# Reading a nanobody's interface with HigA

The target is HigA, the antitoxin to HigB, from Rhodospirillales.

Target sequence: MDTCKADIADHVSTFIADVQREVDDWLAETGTAPTMFCKKAVNDPNLLRHIEQGRRRLTFAMAVRLRDYLAEQKHNTDGAGCRRIAQ

Starting nanobody, numbered sequentially along its chain: EVQLVESGGGLVQPGRSLTLSCAASGFTITYALVGWYRQAPGKQRELVAAIILDSPLYADSVKGRFTISRDNAKNSIYLQMNSLRPEDTALYYCAITSPEGYDPDSDDNNFYWGQGTQVTVSS

Computed backbone of the complex, before any changes:
């Protein structure tokens, strides 16, 4: 059993899942259109819909871009939260 | 050319601290998947800590004692090791890959590796 490879792969998979959850939560709480968010973050407005339909999977590279963009958006709207920004 | 140079290893007494450094050149670490691995004699190499952006992962054996960090301005990665124990004795390697270069199916995940720095914890 290659535990070094499995540990990294698990962390990457967890990171991707966490990013997807964080994006979904933020869009729901702010009322932001998923297509607008994905167009601005990765220039692919249908990304989330295609993932939900099983036509694509969220790659590590795209998850990093989504998370970076989300952090920037939370920073621009930050005026209330401490740990989690739901604005 | 990508190069990783580890430093900061040494011989220390149990309970003491060391800071390992990994200077990267030919590769910008900002968005990289970054990890520290270690290998003790007669044991398999194991992940110690990894970080993606600001999301760290630690091996259970080092949680609360070790902290991974990066300095993007110096293009460097660090491992702060506190409360060192004899079982932390190992050769420590840093490893990096880009999100685009990461391959979970390859033997080495397309990481670039340093040569390692020895940490020895003994009386």
């Amino acid at each position: 059993m290659d535990t070094c490879k499995a540990d990294i792969a698990d962390h990457v998979s967890t990171f991707i899942a966490d990013v997807q959850r964080e994006v979904d939560d933020w869009l729901a709480e702010t009322g932001t259109a998923p297509t607008m968010f994905c167009k601005k973050a990765v220039n692919d407005p249908n990304l989330l819909r295609h993932i939900e339909q099983g036509r694509r999977r969220l790659t590590f590279a795209m998850a990093v871009r989504l998370r970076d963009y989300l952090a920037e958006q939370k920073h621009n709207t930050d005026g209330a939260g401490c740990r989690r920004i739901a604005q | 050319e990508v190069q990783l140079v580890e430093s900061g290893g040494g011989l220390v007494q149990p309970g003491r601290s060391l800071t390992l450094s990994c200077a990267a050149s030919g590769f910008t670490i900002t968005y990289a998947l970054v990890g520290w691995y270690r290998q003790a004699p007669g044991k398999q190499r194991e992940l110690v800590a990894a970080i993606i952006l600001d999301s760290p992962l630690y091996a259970d054996s080092v949680k609360g004692r070790f902290t991974i960090s990066r300095d993007n301005a110096k293009n460097s990665i660090y491992l702060q090791m506190n409360s060192l124990r004899p079982e932390d004795t190992a050769l420590y390697y840093c490893a990096i890959t880009s999100p685009e270069g990461y391959d979970p199916d390859s033997d080495d995940n397309n990481f670039y590796w340093g040569q390692g720095t020895q940490v020895t914890v003994s009386s």

All structures and outcomes here are computational predictions, assessed at the binding interface rather than measured.

## The side chains around HigA's Phe60

Q: What happens with L33K in CDR1 and Y102I in CDR3?

A: The mutant is predicted to bind far more weakly than the starting design, which remains the incumbent. Binder Leu33 and Tyr102 originally cover HigA's Ile8 and Phe60, with Tyr102 also reaching Val12. The mutant has no reliable pose, but burying lysine's charge and losing an aromatic ring could both hurt on this nonpolar patch.

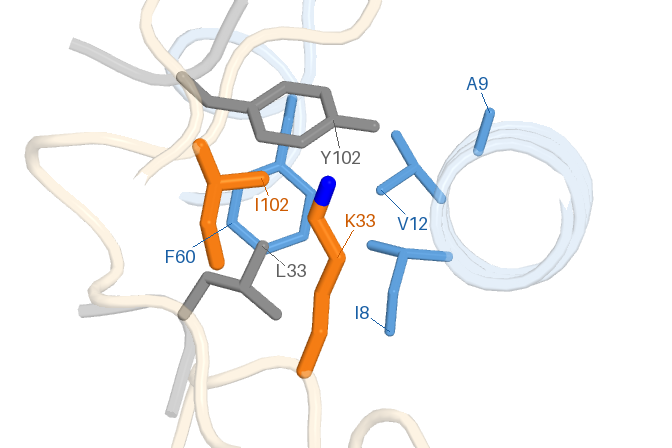
L33K and Y102I, with old side chains gray, new ones orange, and target Ile8, Ala9, Val12 and Phe60 blue. Here and below, any dashes link polar atoms that lie close in one sampled model; a bond that most other predictions lack is treated as absent in the text.

Q: What if Y102I comes with its CDR3 neighbour P99I?

A: Predicted binding is again far weaker. The incumbent's Pro99 rests against HigA's Phe60, Ala61 and Val64. Replacing it may loosen the loop, though the new arrangement is uncertain and Y102I could be responsible.

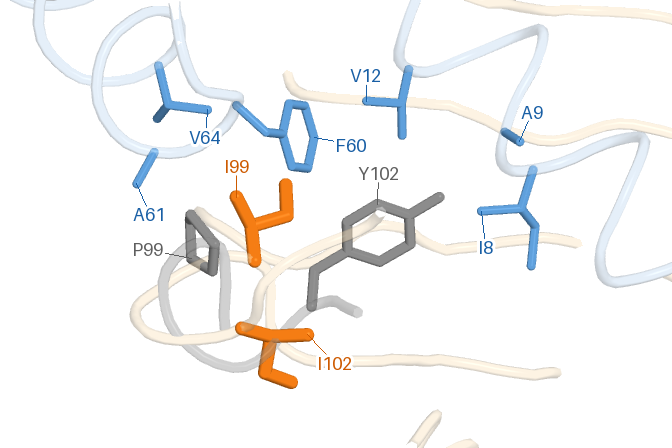
P99I and Y102I beside target Ile8, Val12, Phe60, Ala61 and Val64.

Q: How about Y102F, with S55L in CDR2?

A: This mutant is predicted to bind more weakly. Phenylalanine keeps the ring but drops the hydroxyl, while leucine adds bulk where binder Ser55 makes a backbone hydrogen bond to HigA's His11. Without a dependable pose, either swap remains suspect.

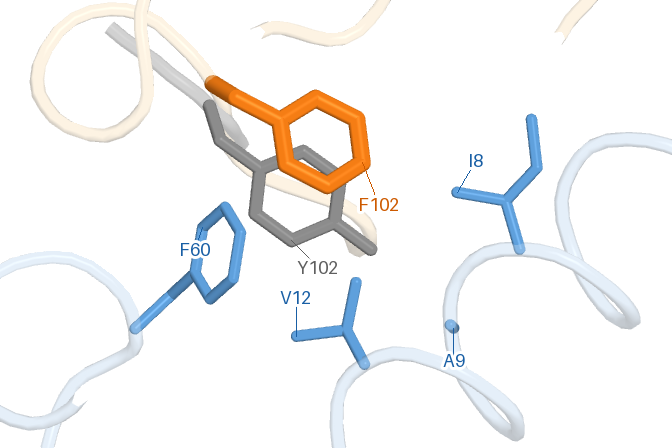
Y102F beside target Ile8, Ala9, Val12 and Phe60.

## CDR2 and its neighbours along the helices

Q: What do L53M and L57R do in CDR2?

A: They are predicted to tighten binding, and both enter the incumbent. Binder Met53 keeps leucine's contacts with HigA's Phe15 and Arg67 and adds Val64 and Asp68, plausibly through its longer, flexible chain. Binder Arg57 still meets target His11 and gains a salt bridge to Asp10, while framework Leu47 leaves target Ile8. Neither swap can claim the gain alone.

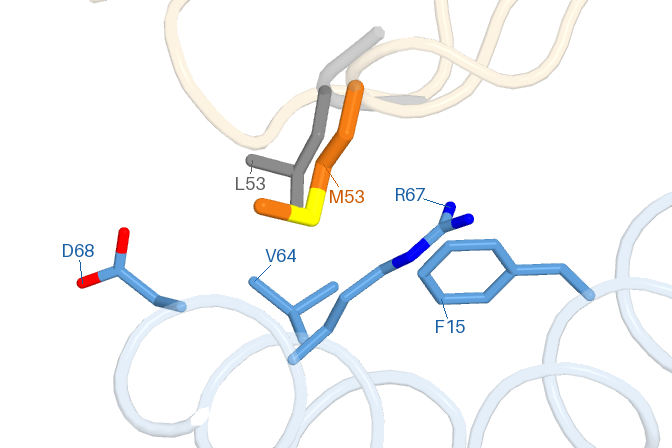
L53M among target Phe15, Val64, Arg67 and Asp68.

Q: How does CDR1 respond to Y31L and L33V?

A: The model predicts far weaker binding. Binder Val33 still touches HigA's Ile8 and Phe60, but Leu31 gives up tyrosine's packing against target Val64 and Asp68 and its hydrogen bond to Asp68. CDR2 loses contacts too. This points toward position 31 without isolating it.

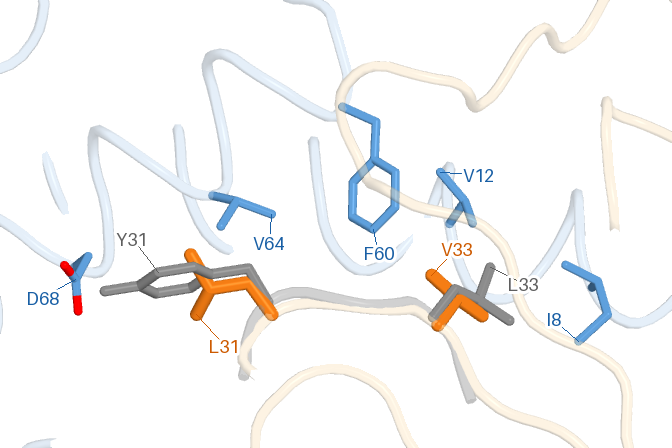
Y31L and L33V near target Ile8, Phe60, Val64 and Asp68.

Q: Suppose R57L accompanies N109Y in CDR3?

A: Predicted binding is essentially unchanged. Binder Leu57 gives up the salt bridge and lies against HigA's Asp7 and His11. Where Asn109 only grazes target Lys5, Tyr109 hydrogen-bonds to its backbone and packs against Lys5 and Ile8. Gains and losses may cancel, and the incumbent stays.

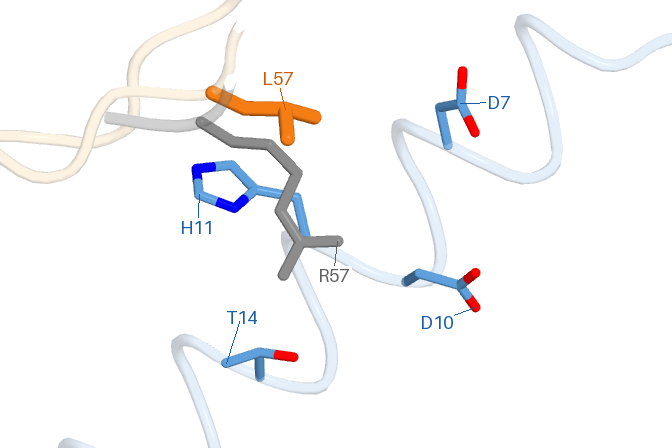
R57L beside target Asp7, Asp10, His11 and Thr14.

Q: What follows from tryptophans in CDR1 and CDR2, Y31W and I52W?

A: The mutant is expected to bind far more weakly. Binder Trp31 meets HigA's Arg67 instead of Val64 and Asp68, losing the hydrogen bond. Binder Ile52 nestles among target His11, Val12, Phe15 and Phe60; tryptophan exchanges Val12 for Val64. The larger rings apparently fit less well.

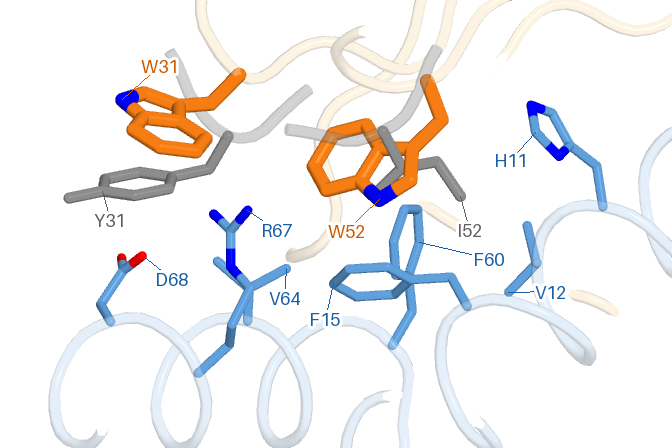
Y31W and I52W among target His11, Val12, Phe15, Phe60, Val64, Arg67 and Asp68.

Q: And if two tyrosines become aliphatic, with Y31V and Y102L?

A: Computed binding is far weaker, with no trustworthy pose. The incumbent's rings cover HigA's Val64 and Asp68 on one side, Val12 and Phe60 on the other. Hydrophobicity alone may not replace their reach or Tyr31's hydrogen bond.

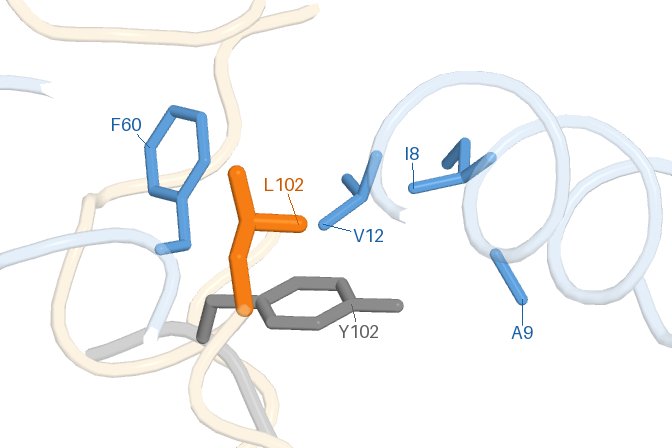
Y102L near target Ile8, Ala9, Val12 and Phe60.

## Facing HigA's N-terminal stretch

Q: Where does R57K lead, together with S106D in CDR3?

A: The mutant is predicted to bind about as tightly as the incumbent, which stays. Binder Lys57 keeps HigA's His11 but loses the Asp10 salt bridge. Binder Asp106 preserves serine's backbone hydrogen bond to target Lys5, an interaction that need not depend on the side chain.

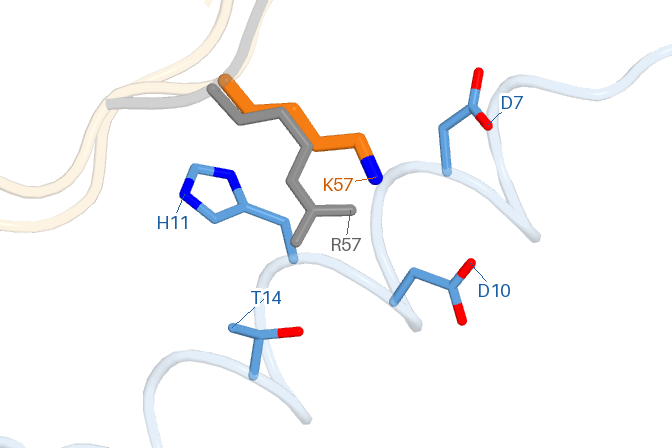
R57K beside target Asp7, Asp10, His11 and Thr14.

Q: What about R57H with F111Y in CDR3?

A: Predicted affinity holds level, and neither swap is kept. Binder His57 touches only HigA's His11. Tyr111 largely withdraws from target Ile8, which binder Leu47 and Tyr102 now contact. Once more, the salt bridge looks dispensable.

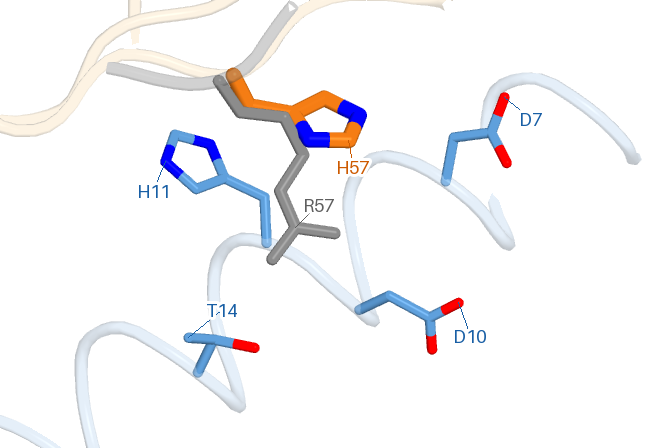
R57H beside target Asp7, Asp10, His11 and Thr14.

Q: How do the polar swaps Y31T and I52D fare?

A: Binding is predicted to be far weaker, and the mutant cannot be placed reliably. Threonine lacks tyrosine's reach toward HigA's Asp68, and aspartate probably pays to bury a charge beside target Val12, Phe15 and Phe60.

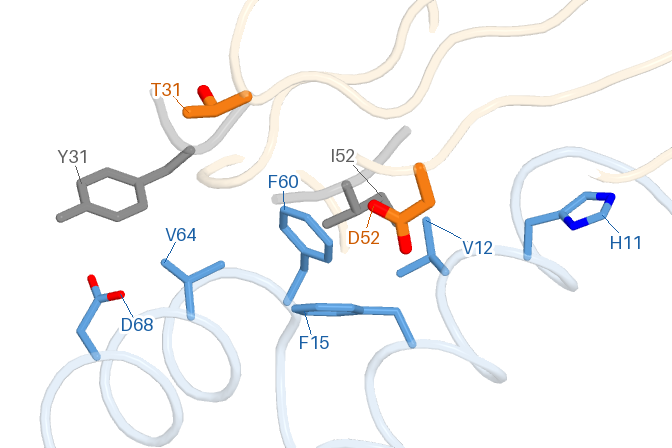
Y31T and I52D near target His11, Val12, Phe15, Phe60, Val64 and Asp68.

Q: What comes of P56L in CDR2 and F111A in CDR3?

A: This mutant is predicted to bind more tightly and becomes the incumbent. Binder Leu56 loses proline's faint contact with HigA's His11, and Ala111 merely brushes Ile8, where phenylalanine packs. The benefit may be indirect: binder Ser55 gains a hydrogen bond to target His11, though losing one to Arg67, and binder Asn109 settles against target Lys5 and Ile8.

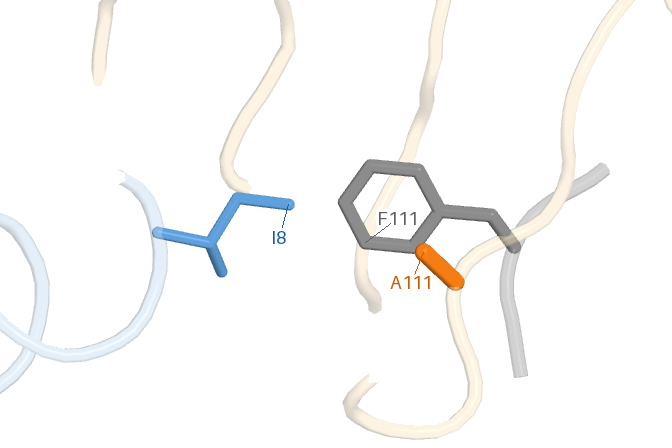
F111A beside target Ile8.

## CDR2 and CDR3 across the helical face

Q: What if R57H now comes with P99Y?

A: Predicted binding weakens greatly. The nanobody shifts, with His57 meeting HigA's Asp7, Ile8 and His11 and losing arginine's bonds to Asp10 and Thr14. Binder Tyr99 loses target Ala61, and Tyr31 its hydrogen bond to target Asp68. Since R57H is tolerated in an earlier mutant, the bulky tyrosine is the likelier cause.

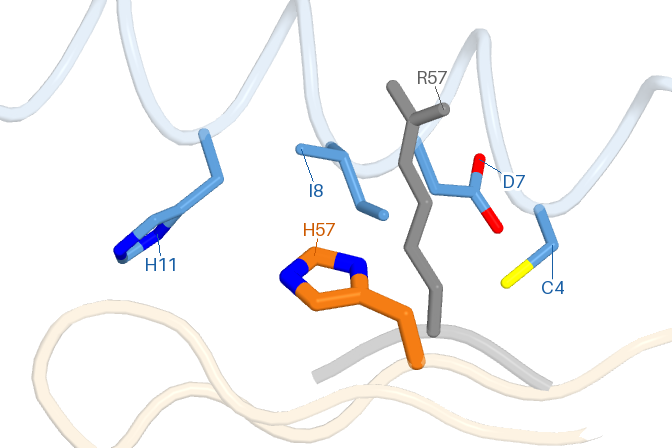
R57H near target Cys4, Asp7, Ile8 and His11, with the old binder laid onto the new pose.

Q: What does restoring two CDR2 leucines, M53L and R57L, do?

A: The mutant is expected to bind more weakly. Binder Leu53 no longer reaches HigA's Val64, and Leu57 retains only His11, losing Asp10 and Thr14. Binder Ser55's backbone hydrogen bond also disappears. Shorter reach may explain the decline.

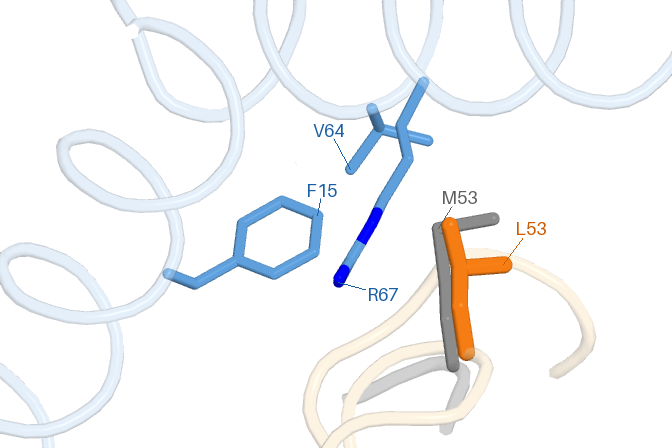
M53L beside target Phe15, Val64 and Arg67.

Q: How does CDR3 take T97V and E100V?

A: Tighter binding is predicted, and both swaps are carried forward. Binder Val97 packs against HigA's Ile8, which threonine only skims; a methyl in place of a hydroxyl plausibly suits that nonpolar neighbour. Binder position 100 remains marginal to target Ala61, so contacts do not reveal its contribution.

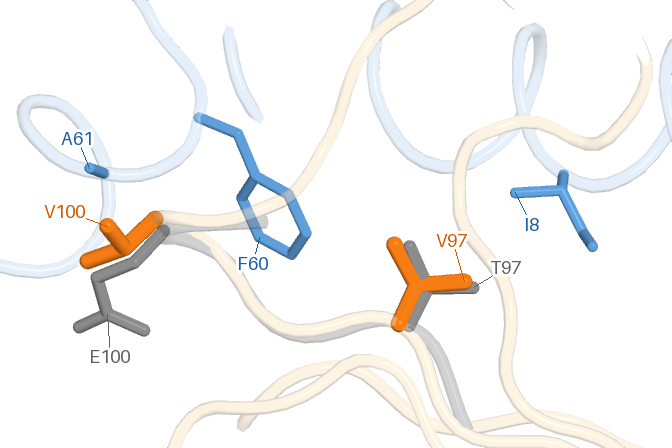
T97V and E100V near target Ile8, Phe60 and Ala61.

Q: Suppose I52D is paired with N109E?

A: The mutant is predicted to bind far more weakly, with no credible pose. Aspartate again puts charge at a hydrophobic position, a likely cost. Glutamate might also disturb binder Asn109's seat against HigA's Lys5 and Ile8.

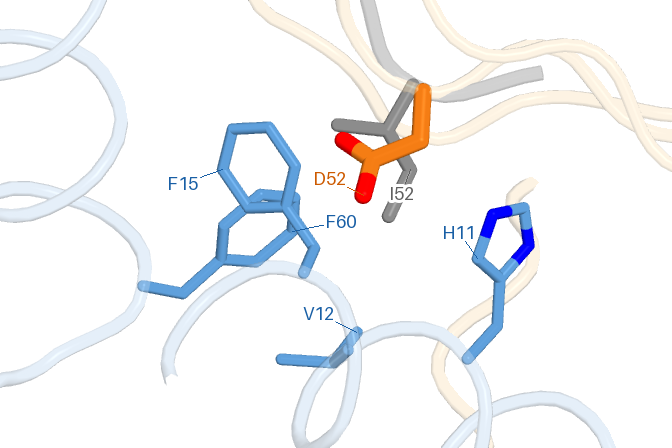
I52D among target His11, Val12, Phe15 and Phe60, with the mutant laid onto the earlier pose.

Q: How do M53L and R57L behave alongside the CDR3 valines?

A: Modelled binding is weaker here too. Binder Leu53 loses HigA's Val64 and Asp68, and Leu57 loses Asp10 and Thr14. Because several mutants replace Arg57 without a net cost, Met53 may matter more, though it is never changed alone.

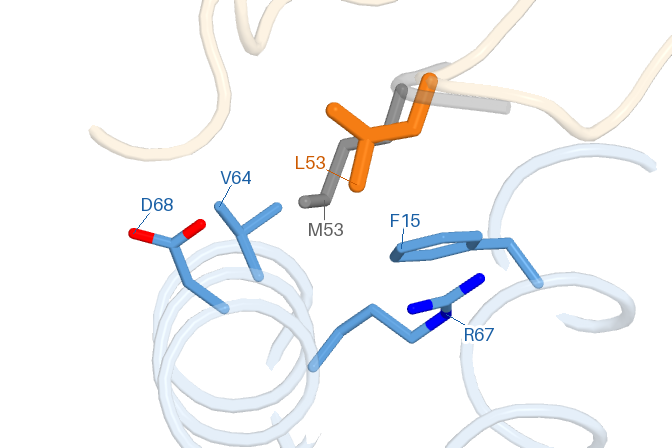
M53L among target Phe15, Val64, Arg67 and Asp68.

Q: What happens with I52Y in CDR2 and S98V in CDR3?

A: The prediction is much weaker binding, and the pose is unresolved. The incumbent's Ser98 hardly meets HigA's Phe60, whereas Ile52 is closely surrounded. Crowding by tyrosine would fit the tryptophan result, but S98V may contribute.

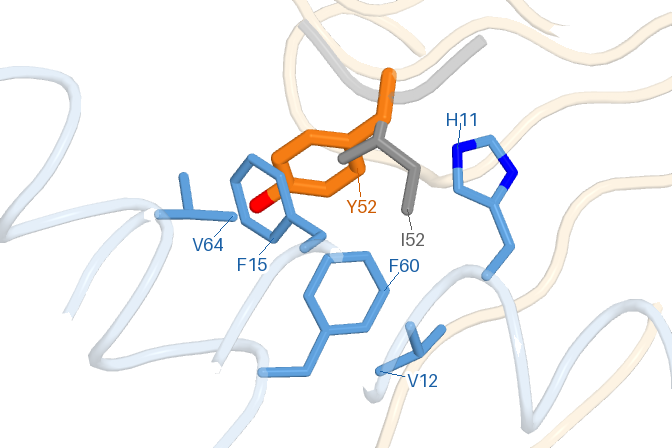
I52Y among target His11, Val12, Phe15, Phe60 and Val64, with the mutant laid onto the earlier pose.

## The whole interface

The best design carries L53M, P56L, L57R, T97V, E100V and F111A. It is predicted to bind far more tightly than the start, with moderate confidence in its modelled interface.

Final sequence: EVQLVESGGGLVQPGRSLTLSCAASGFTITYALVGWYRQAPGKQRELVAAIIMDSLRYADSVKGRFTISRDNAKNSIYLQMNSLRPEDTALYYCAIVSPVGYDPDSDDNNAYWGQGTQVTVSS

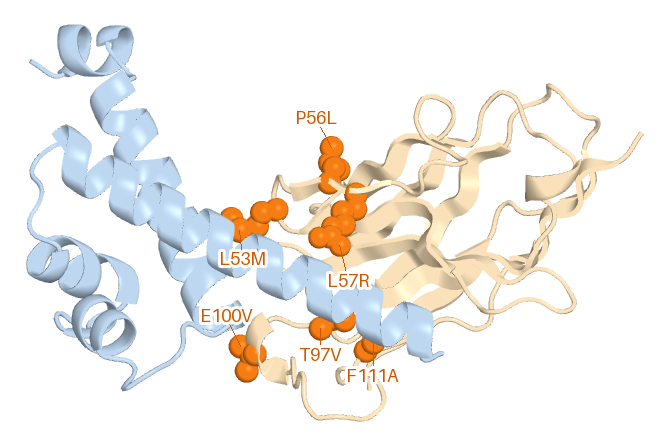
The final complex, with HigA pale blue, the nanobody pale orange, and side chains that differ from the start as orange spheres.

The predictions favor a closely fitted nonpolar cover over HigA's Ile8, Val12, Phe15, Phe60 and Val64. The binder supplies it through aliphatic Leu33, Ile52 and Val97, flexible Met53, compact Pro99 and aromatic Tyr102. Around that cover, they favor hydrogen bonds from binder Tyr31 to target Asp68 and from binder Ser55 to target His11. Binder Arg57 pairs with target Asp10 but appears replaceable, and a small residue at binder position 111 works alongside Leu56.

Since swaps come in pairs, these individual preferences remain inferences. The predictions argue against charge at binder positions 33 and 52, bulky rings at 52 and 99, and replacing Tyr31 or Tyr102.